# Nanobody mutants against the FAD assembly factor SdhE

Target, SdhE from Rhodobacterales: MSEPREIRLKRLRLRAWHRGIKEMDLILGGWADRNLSDATDADLDAFEAVMAEADHDLYQWISGQAEAPSELSAMVDRIGADMRPTLGRGA

Starting nanobody, numbered sequentially rather than by an antibody scheme: EVQLVESGGGLVQAGGSLGLSCSASGLTSSDYAMGWYRQAPGKQREFVARILSGGMTLYADTVKGRFTISRDNAKNTVYLQMNSLKPEDTAVYYCSSGELLPPLYWGQGTLVTVSS

Folding the sequences together gives this model.
């Protein structure tokens, strides 16, 4: 019996926002807020796999400084493409 | 207003060392990702180093092991220590700031020339 979807979405959103590094919270939490409610189960699995990686590696992959492992690259690319600068747009 | 002011550029021989500073005003540097980029003549500006708000550091492959980024919160200042310099490190070095990419704020740049 798998976790109910609504519970899974709340858990993933919480994990995404509580990385402990502000930039990673904004990147992963922001993506989760914009995308999780409409995500397929496959997308949720991919996102969860990405969140299992170390923040140093994730930042390098998402920013394009390094190439992500092939099994993660599709989700990493989606997160990078969806990423929006927040600092320069708000007061 | 946000201002980033670089200093420490100059002429140095290959194999030498040079330290750059970036004084920030109008923001608290520890609350933001701070970084260094460089632009050589005729080339695009490229990433050099970044320090995230929590202290995690990142480096371009071409400078790993030679350059070190650090931050002094009391002085609201970010540093780039450059060791084992090579002629290909010659560029104008820019301090940058922002929560995410691309950086929003930029300094005026400081020229580093590495002679052979």
């Amino acid at each position: 019996m798998s976790e109910p979807r609504e519970i899974r979405l709340k858990r993933l959103r919480l994990r995404a926002w509580h990385r402990g590094i502000k930039e990673m919270d904004l990147i992963l939490g922001g993506w989760a807020d914009r995308n999780l409610s409409d995500a397929t189960d496959a997308d949720l699995d991919a996102f969860e796999a990405v969140m299992a990686e170390a923040d140093h590696d994730l930042y390098q992959w998402i920013s394009g400084q390094a190439e992500a492992p092939s099994e993660l690259s599709a989700m990493v690319d989606r997160i990078g493409a969806d990423m929006r600068p927040t600092l320069g747009r708000g007061a | 207003e946000v201002q980033l002011v670089e200093s420490g550029g100059g002429l140095v021989q290959a194999g030498g060392s040079l330290g750059l500073s970036c004084s920030a005003s109008g923001l608290t540097s520890s609350d933001y990702a701070m970084g260094w980029y460089r632009q050589a003549p005729g080339k695009q500006r490229e990433f050099v180093a970044r320090i995230l708000s929590g202290g995690m550091t990142l480096y371009a492959d071409t400078v790993k092991g030679r350059f070190t980024i650090s931050r002094d919160n009391a002085k609201n200042t970010v540093y780039l220590q450059m060791n084992s310099l090579k002629p290909e490190d010659t560029a104008v070095y820019y301090c940058s700031s922002g929560e995410l990419l691309p950086p929003l704020y930029w300094g005026q740049g400081t020229l580093v020339t590495v002679s052979s």

Every structure and binding effect described here is a computed prediction, not a measurement.

## Mutant 1: L58F + E99L

The calculation favors L58F + E99L over the starting design, and this mutant becomes the running best. In CDR2, F58 keeps the leucine's contacts with target Y59 and Q60 and also reaches target H56. In CDR3, E99 lay against target K22 and L26 and formed a salt bridge with the lysine. L99 instead touches target E23 and makes a backbone hydrogen bond to target Y59.

The binder settles into a different position, and its D31 loses a backbone hydrogen bond to target K22. A broader side chain at 58 and one less acid near target E23 could both help, but their effects cannot be separated here.

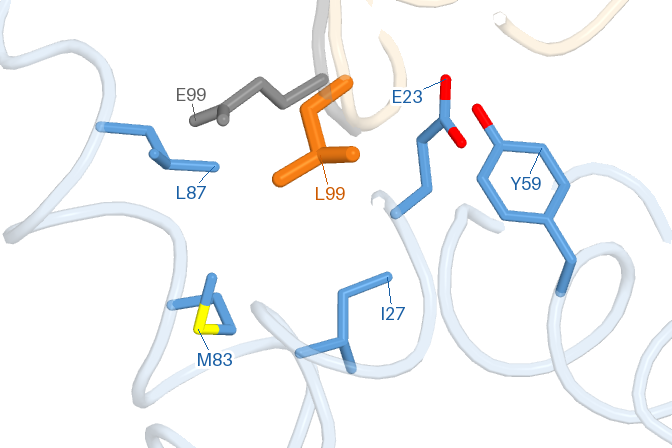
E99L near target E23, I27 and Y59, with the old binder laid onto the new pose, the old side chain gray, the new one orange and target residues blue. In every panel, a dashed line is a polar contact in that particular model; the text follows the consensus of the predictions, so the two can differ.

## Mutant 2: L100Y

L100Y is neither favored nor disfavored, so L100 stays. The CDR3 leucine rests against target I62, S63 and M83, while the tyrosine keeps M83 and exchanges the others for L87. One largely hydrophobic set of contacts seems about as good as the other.

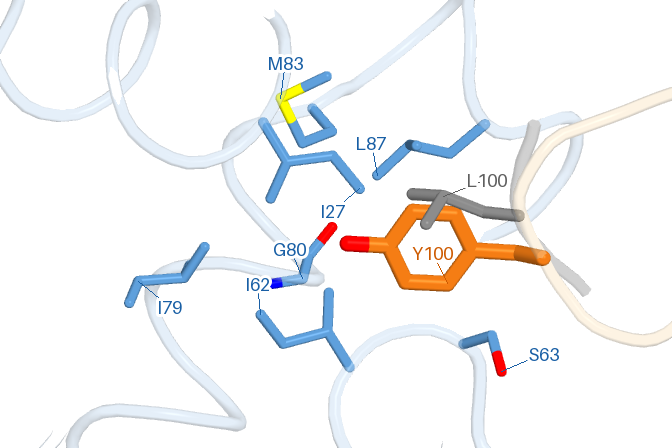
L100Y with target I62, S63, M83 and L87 among the surrounding residues.

## Mutant 3: F58M

F58M is disfavored relative to the running best. Methionine touches the same target residues, H56, Y59 and Q60, and binder D31 regains its backbone hydrogen bond to target K22. The contacts alone do not explain the loss. A flat, rigid ring may fit this helical surface better than a flexible chain.

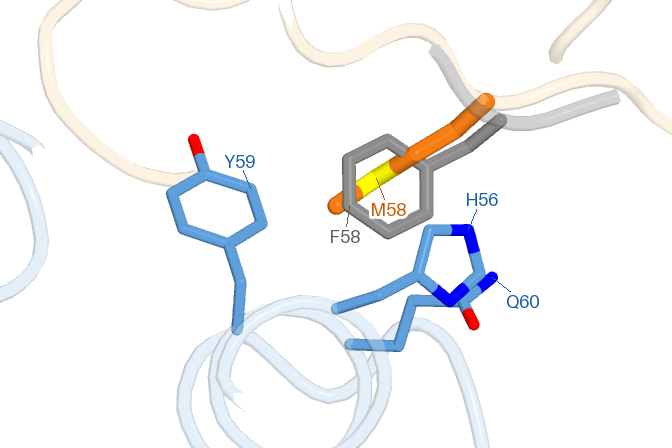
F58M beside target H56, Y59 and Q60.

## Mutant 4: M56F + P102L

The calculation disfavors M56F + P102L, and neither mutation is kept. In CDR2, F56 meets target I21, D55 and H56, as the methionine did. In CDR3, L102 reaches target T86, where the proline had no lasting contact.

The binding pose moves: binder L99 lets go of target E23, while L100 picks up target E23 and L26 and a backbone hydrogen bond to target Y59. Either mutation could be responsible for the poorer result.

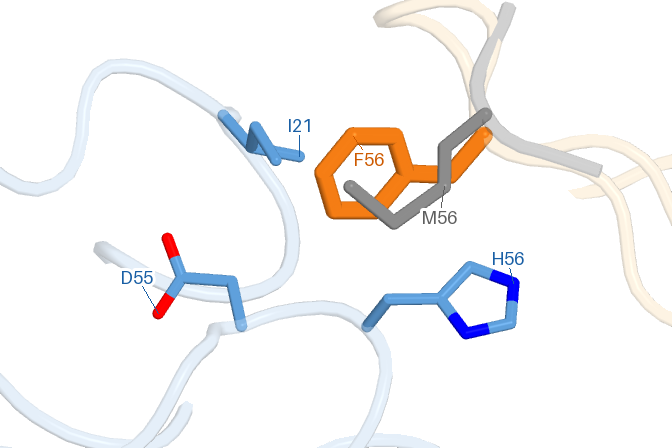
M56F beside target I21, D55 and H56.

## Mutant 5: F58W + L99F

With F58W + L99F the prediction is essentially unchanged, and the running best stands. W58 retains target H56, Y59 and Q60 and adds hydrogen bonding to H56, including its backbone. F99 preserves the leucine's interactions and extends to target L26, I27, M83 and L87. Binder D31 also comes against target K22. The extra contacts bring no net advantage, although a gain from one mutation could be masking a cost from the other.

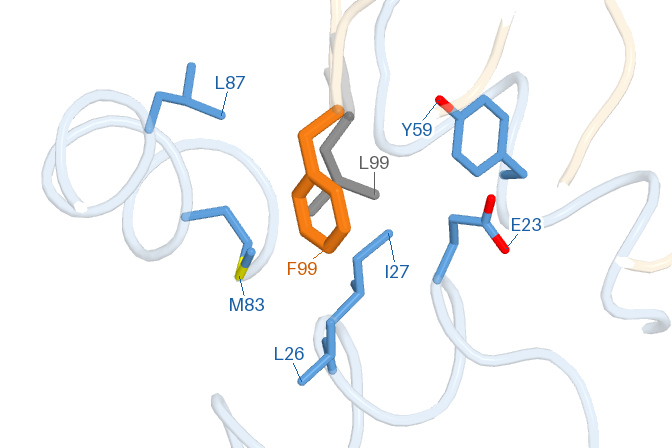
L99F among target E23, L26, I27, Y59, M83 and L87.

## Mutant 6: L52K + F58G

L52K + F58G is strongly disfavored and is dropped. The model cannot place this binder reliably, so the new contacts are unknown. In the running best, L52 of CDR2 lies against target E23 and Y59, and F58 covers target H56, Y59 and Q60. Putting a charge at one site and removing the ring at the other plausibly undermines the packing around that tyrosine, though either change might be enough.

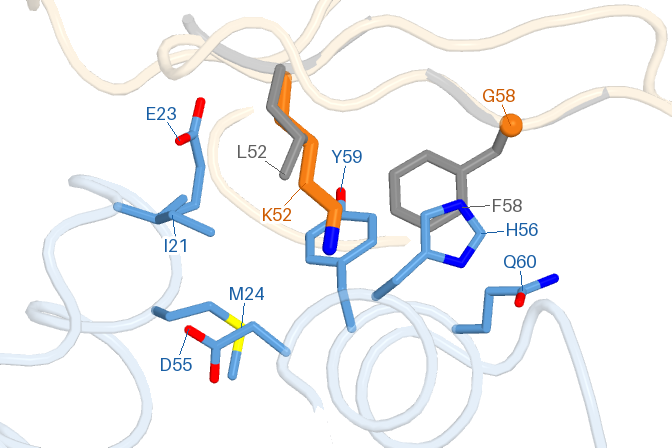
L52K + F58G laid onto the earlier design's pose, near target E23, H56, Y59 and Q60.

## Mutant 7: L52I

The calculation is indifferent to L52I, and L52 is retained. Isoleucine, equally hydrophobic but branched closer to the backbone, keeps the contacts with target E23 and Y59. In CDR3, contact with target E23 passes from L99 to L100. This background appears to accommodate either shape.

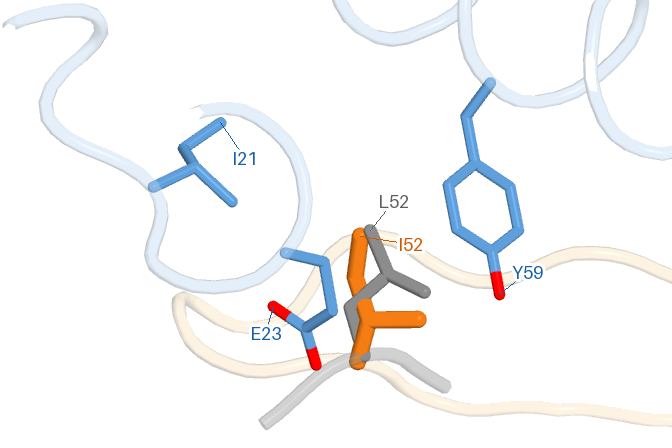
L52I near target I21, E23 and Y59.

## Mutant 8: F58Y

F58Y is disfavored, leaving the running best in place. The ring still meets target H56, Y59 and Q60, and the tyrosine adds a hydrogen bond to the H56 backbone. The binder also repositions, with D31 forming a salt bridge to target K22 and L99 touching the same lysine. These gains do not explain the result. Accommodating the hydroxyl may pull the interface away from a better overall fit.

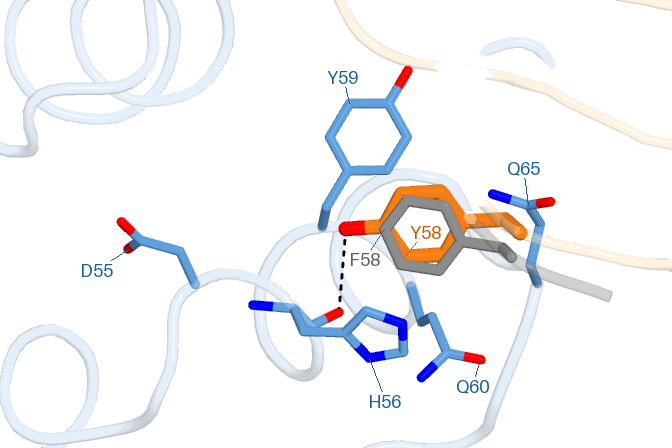
F58Y with target H56, Y59 and Q60 among its neighbors.

## Mutant 9: S30P + F58L

The calculation disfavors S30P + F58L, and it is set aside. Position 30 in CDR1 has no persistent target contact as serine or proline. L58 touches target H56, Y59 and Q60, just as F58 does. The loss would fit a preference for a ring at 58, as F58M suggests, but proline could also be constraining CDR1.

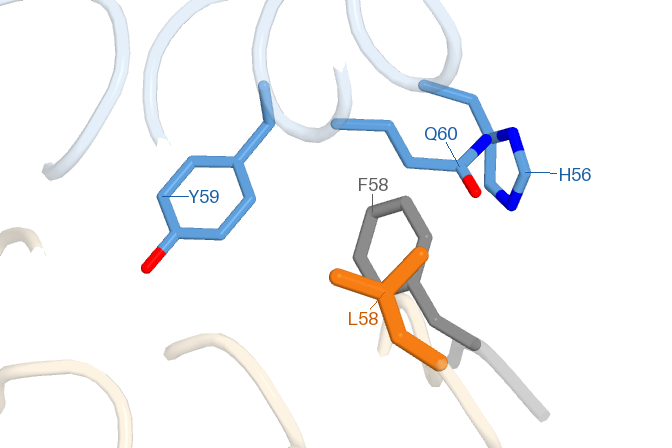
F58L beside target H56, Y59 and Q60.

## Mutant 10: A33Y + F58D

A33Y + F58D is heavily disfavored and goes no further. No dependable binding arrangement emerges. In the running best, A33 of CDR1 only grazes target E23 and Y59, and a tyrosine may be too large for that space. Aspartate at 58 replaces the ring against target H56, Y59 and Q60 with a small charged group that is costly to bury. Both explanations are plausible, and neither is isolated.

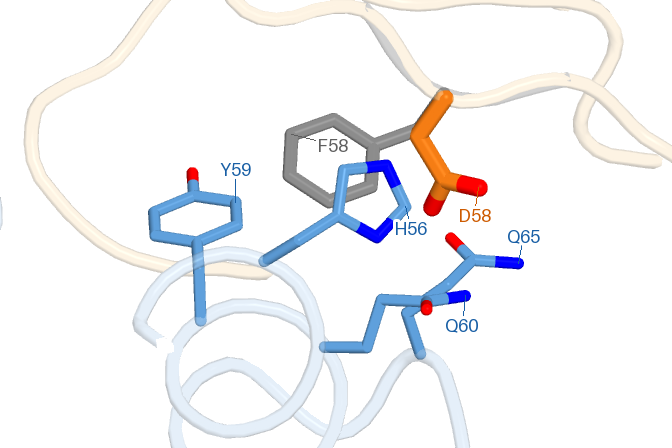
F58D laid onto the earlier design's pose, near target H56, Y59, Q60 and Q65.

## Mutant 11: M56G

On its own, M56G is strongly disfavored, so M56 stays. The methionine lies against target I21, D55 and H56, and without it the model finds no convincing placement for the binder. This suggests that the side chain is an important support, although glycine may also loosen CDR2.

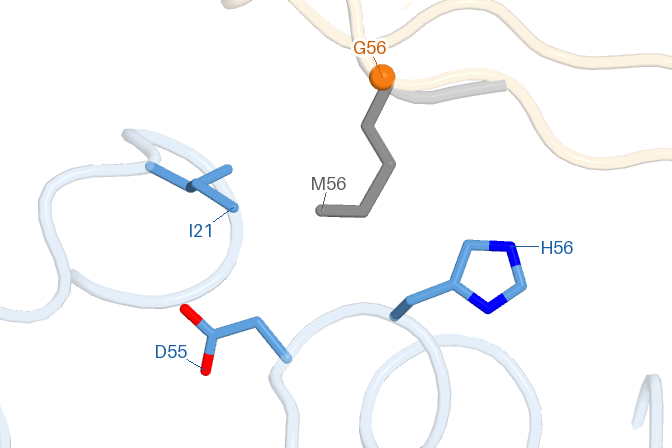
M56G near target I21, D55 and H56.

## Mutant 12: M56L

M56L makes no appreciable difference to the calculation and is not adopted. Leucine keeps the methionine's contacts with target I21, D55 and H56. Together with the glycine result, this suggests that the site needs moderate hydrophobic bulk and has no particular need for sulfur.

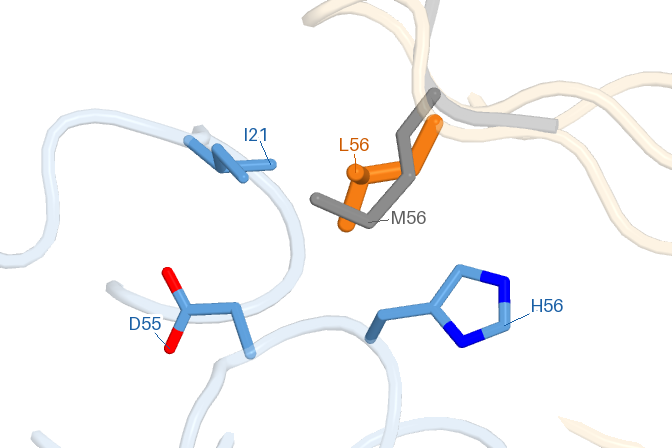
M56L beside target I21, D55 and H56.

## Mutant 13: A33V

A33V is favored by the calculation and becomes the new running best. Where alanine only brushed target E23 and Y59, valine sits firmly against E23, and binder L99 gives up its own contact with that glutamate. Valine probably fills a small gap: even a charged target residue offers nonpolar carbons for a compact side chain to rest on.

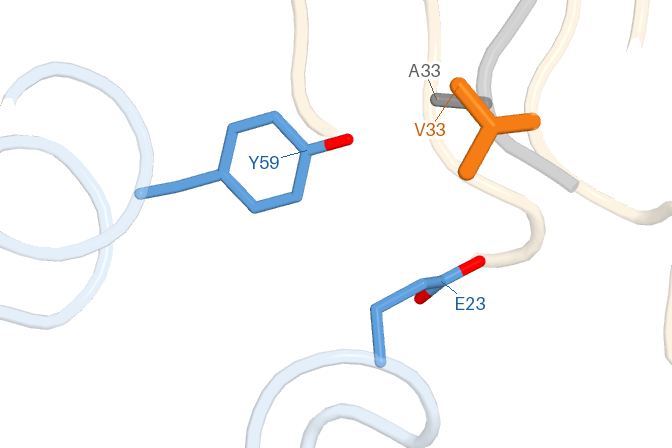
A33V beside target E23 and Y59.

## Mutant 14: S53K

The calculation disfavors S53K, and the serine remains. S53 in CDR2 hydrogen bonds to target E23 through both its backbone and its side chain, whereas K53 keeps only the backbone bond. Despite the opposite charges, no salt bridge forms. The short hydroxyl seems well placed for this glutamate in a way that a long lysine is not.

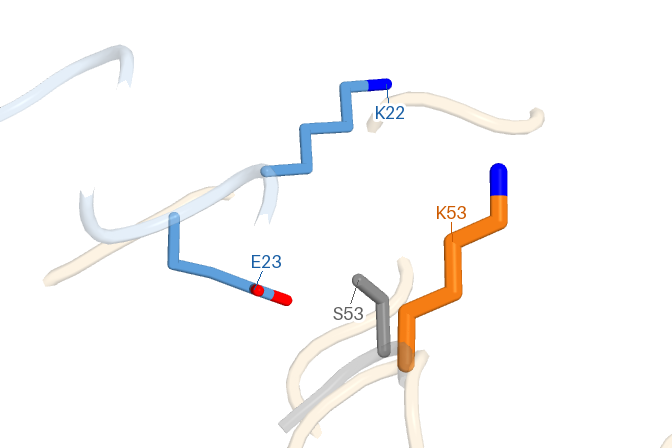
S53K near target K22 and E23.

## Mutant 15: F58L + L99M

F58L + L99M is disfavored against the running best and is not kept. L58 again touches target H56, Y59 and Q60. L99, which in this background contacts target L26, gives way to a methionine that reaches target E23, I27 and L87 and makes a backbone hydrogen bond to target Y59.

Elsewhere, binder R50 gains a hydrogen bond to target Q65, M56 trades target I21 for Y59, and L100 trades target I27 for S63. Losing the ring at 58 is a likely cost, given the earlier mutants, but L99M may contribute.

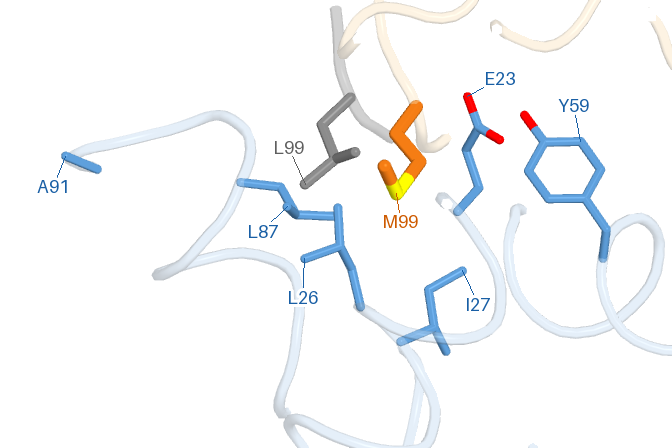
L99M with target E23, L26, I27, Y59 and L87 nearby.

## Mutant 16: P102L

The calculation favors P102L, which joins the running best. Neither proline nor leucine holds a steady target contact here, and the gains appear at other binder residues. L100 makes a backbone hydrogen bond to target Y59, L101 reaches target I27, and R50 hydrogen bonds to target Q65.

Removing the proline may free CDR3 to seat its neighbors better. The same mutation was part of a disfavored pair with M56F, but that mutant also lacked V33, so the comparison does not establish the phenylalanine as the cause.

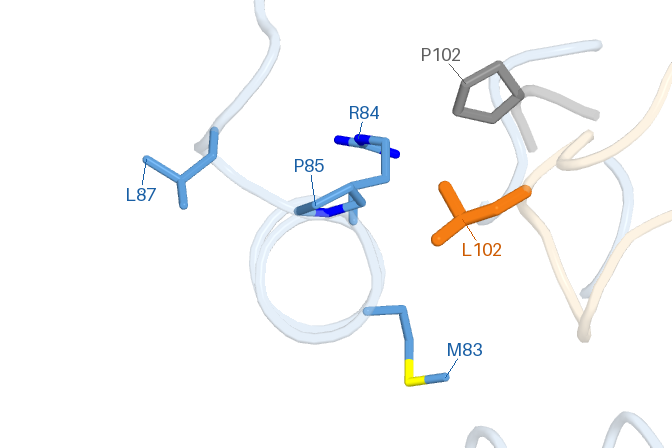
P102L with target M83, R84, P85 and L87.

## Mutant 17: L52I

In this background L52I is strongly disfavored, and L52 is kept. Isoleucine still touches target E23 and Y59, and binder M56 gains target D55, so the contacts do not account for so large a drop. The same mutation was neutral before A33V and P102L. Since V33 also leans on target E23, the site may now have less room for a side chain branched near the backbone.

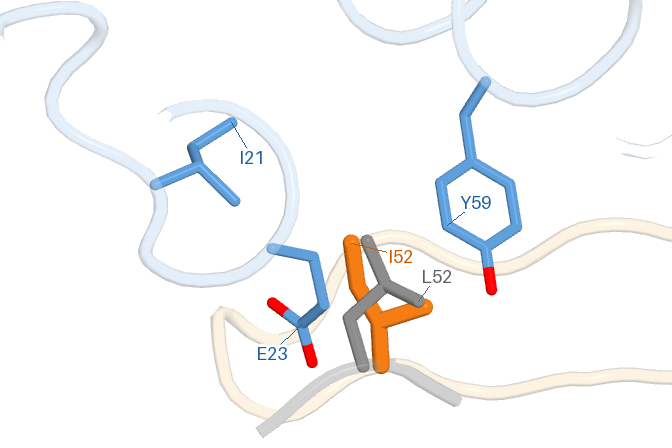
L52I near target I21, E23 and Y59.

## The resulting design

The overall best is mutant 16, which carries A33V + L58F + E99L + P102L. The calculation strongly favors it over the starting nanobody, with moderate confidence in the predicted interface.

Final sequence: EVQLVESGGGLVQAGGSLGLSCSASGLTSSDYVMGWYRQAPGKQREFVARILSGGMTFYADTVKGRFTISRDNAKNTVYLQMNSLKPEDTAVYYCSSGLLLLPLYWGQGTLVTVSS

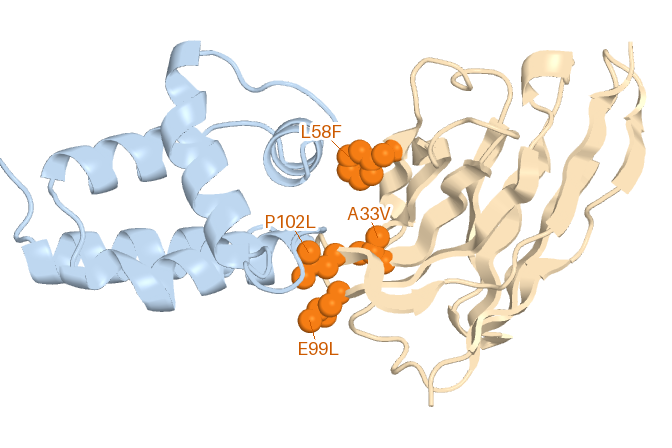
The whole final complex, with the target pale blue, the binder pale orange and the side chains that differ from the start as orange spheres.

## What SdhE wants from a binder

The predictions favor a CDR2 that covers target E23 and the helical face bearing H56, Y59 and Q60. Binder position 58 does best with phenylalanine, while tryptophan is tolerated together with L99F. Position 56 needs a medium hydrophobic side chain, methionine or leucine, against target I21 and H56. Around target E23, the favored binder combination is a compact valine at 33, leucine at 52 and a hydrogen-bonding serine at 53.

In CDR3, binder L100 and L101 cover a largely hydrophobic patch that includes target L26, I27, I62 and M83. Leucine is favored over proline at 102, apparently through an indirect effect. L99 has no steady contact in the final model, and its individual value is unresolved. Binder F47, R50 and the backbone of binder Y59 engage target Q65, and the T57 backbone bonds to target H56, but none of these positions was varied.

The predictions argue against glycine at 56, lysine at 53, methionine or tyrosine at 58, and isoleucine at 52 once V33 and L102 are present. Leucine, glycine or aspartate at 58, lysine at 52, tyrosine at 33 and phenylalanine at 56 are also suspect, though each was introduced only alongside another mutation. Added contacts are no guarantee of better predicted binding, and a mutation that is neutral in one background needs checking again when the rest of the binder changes.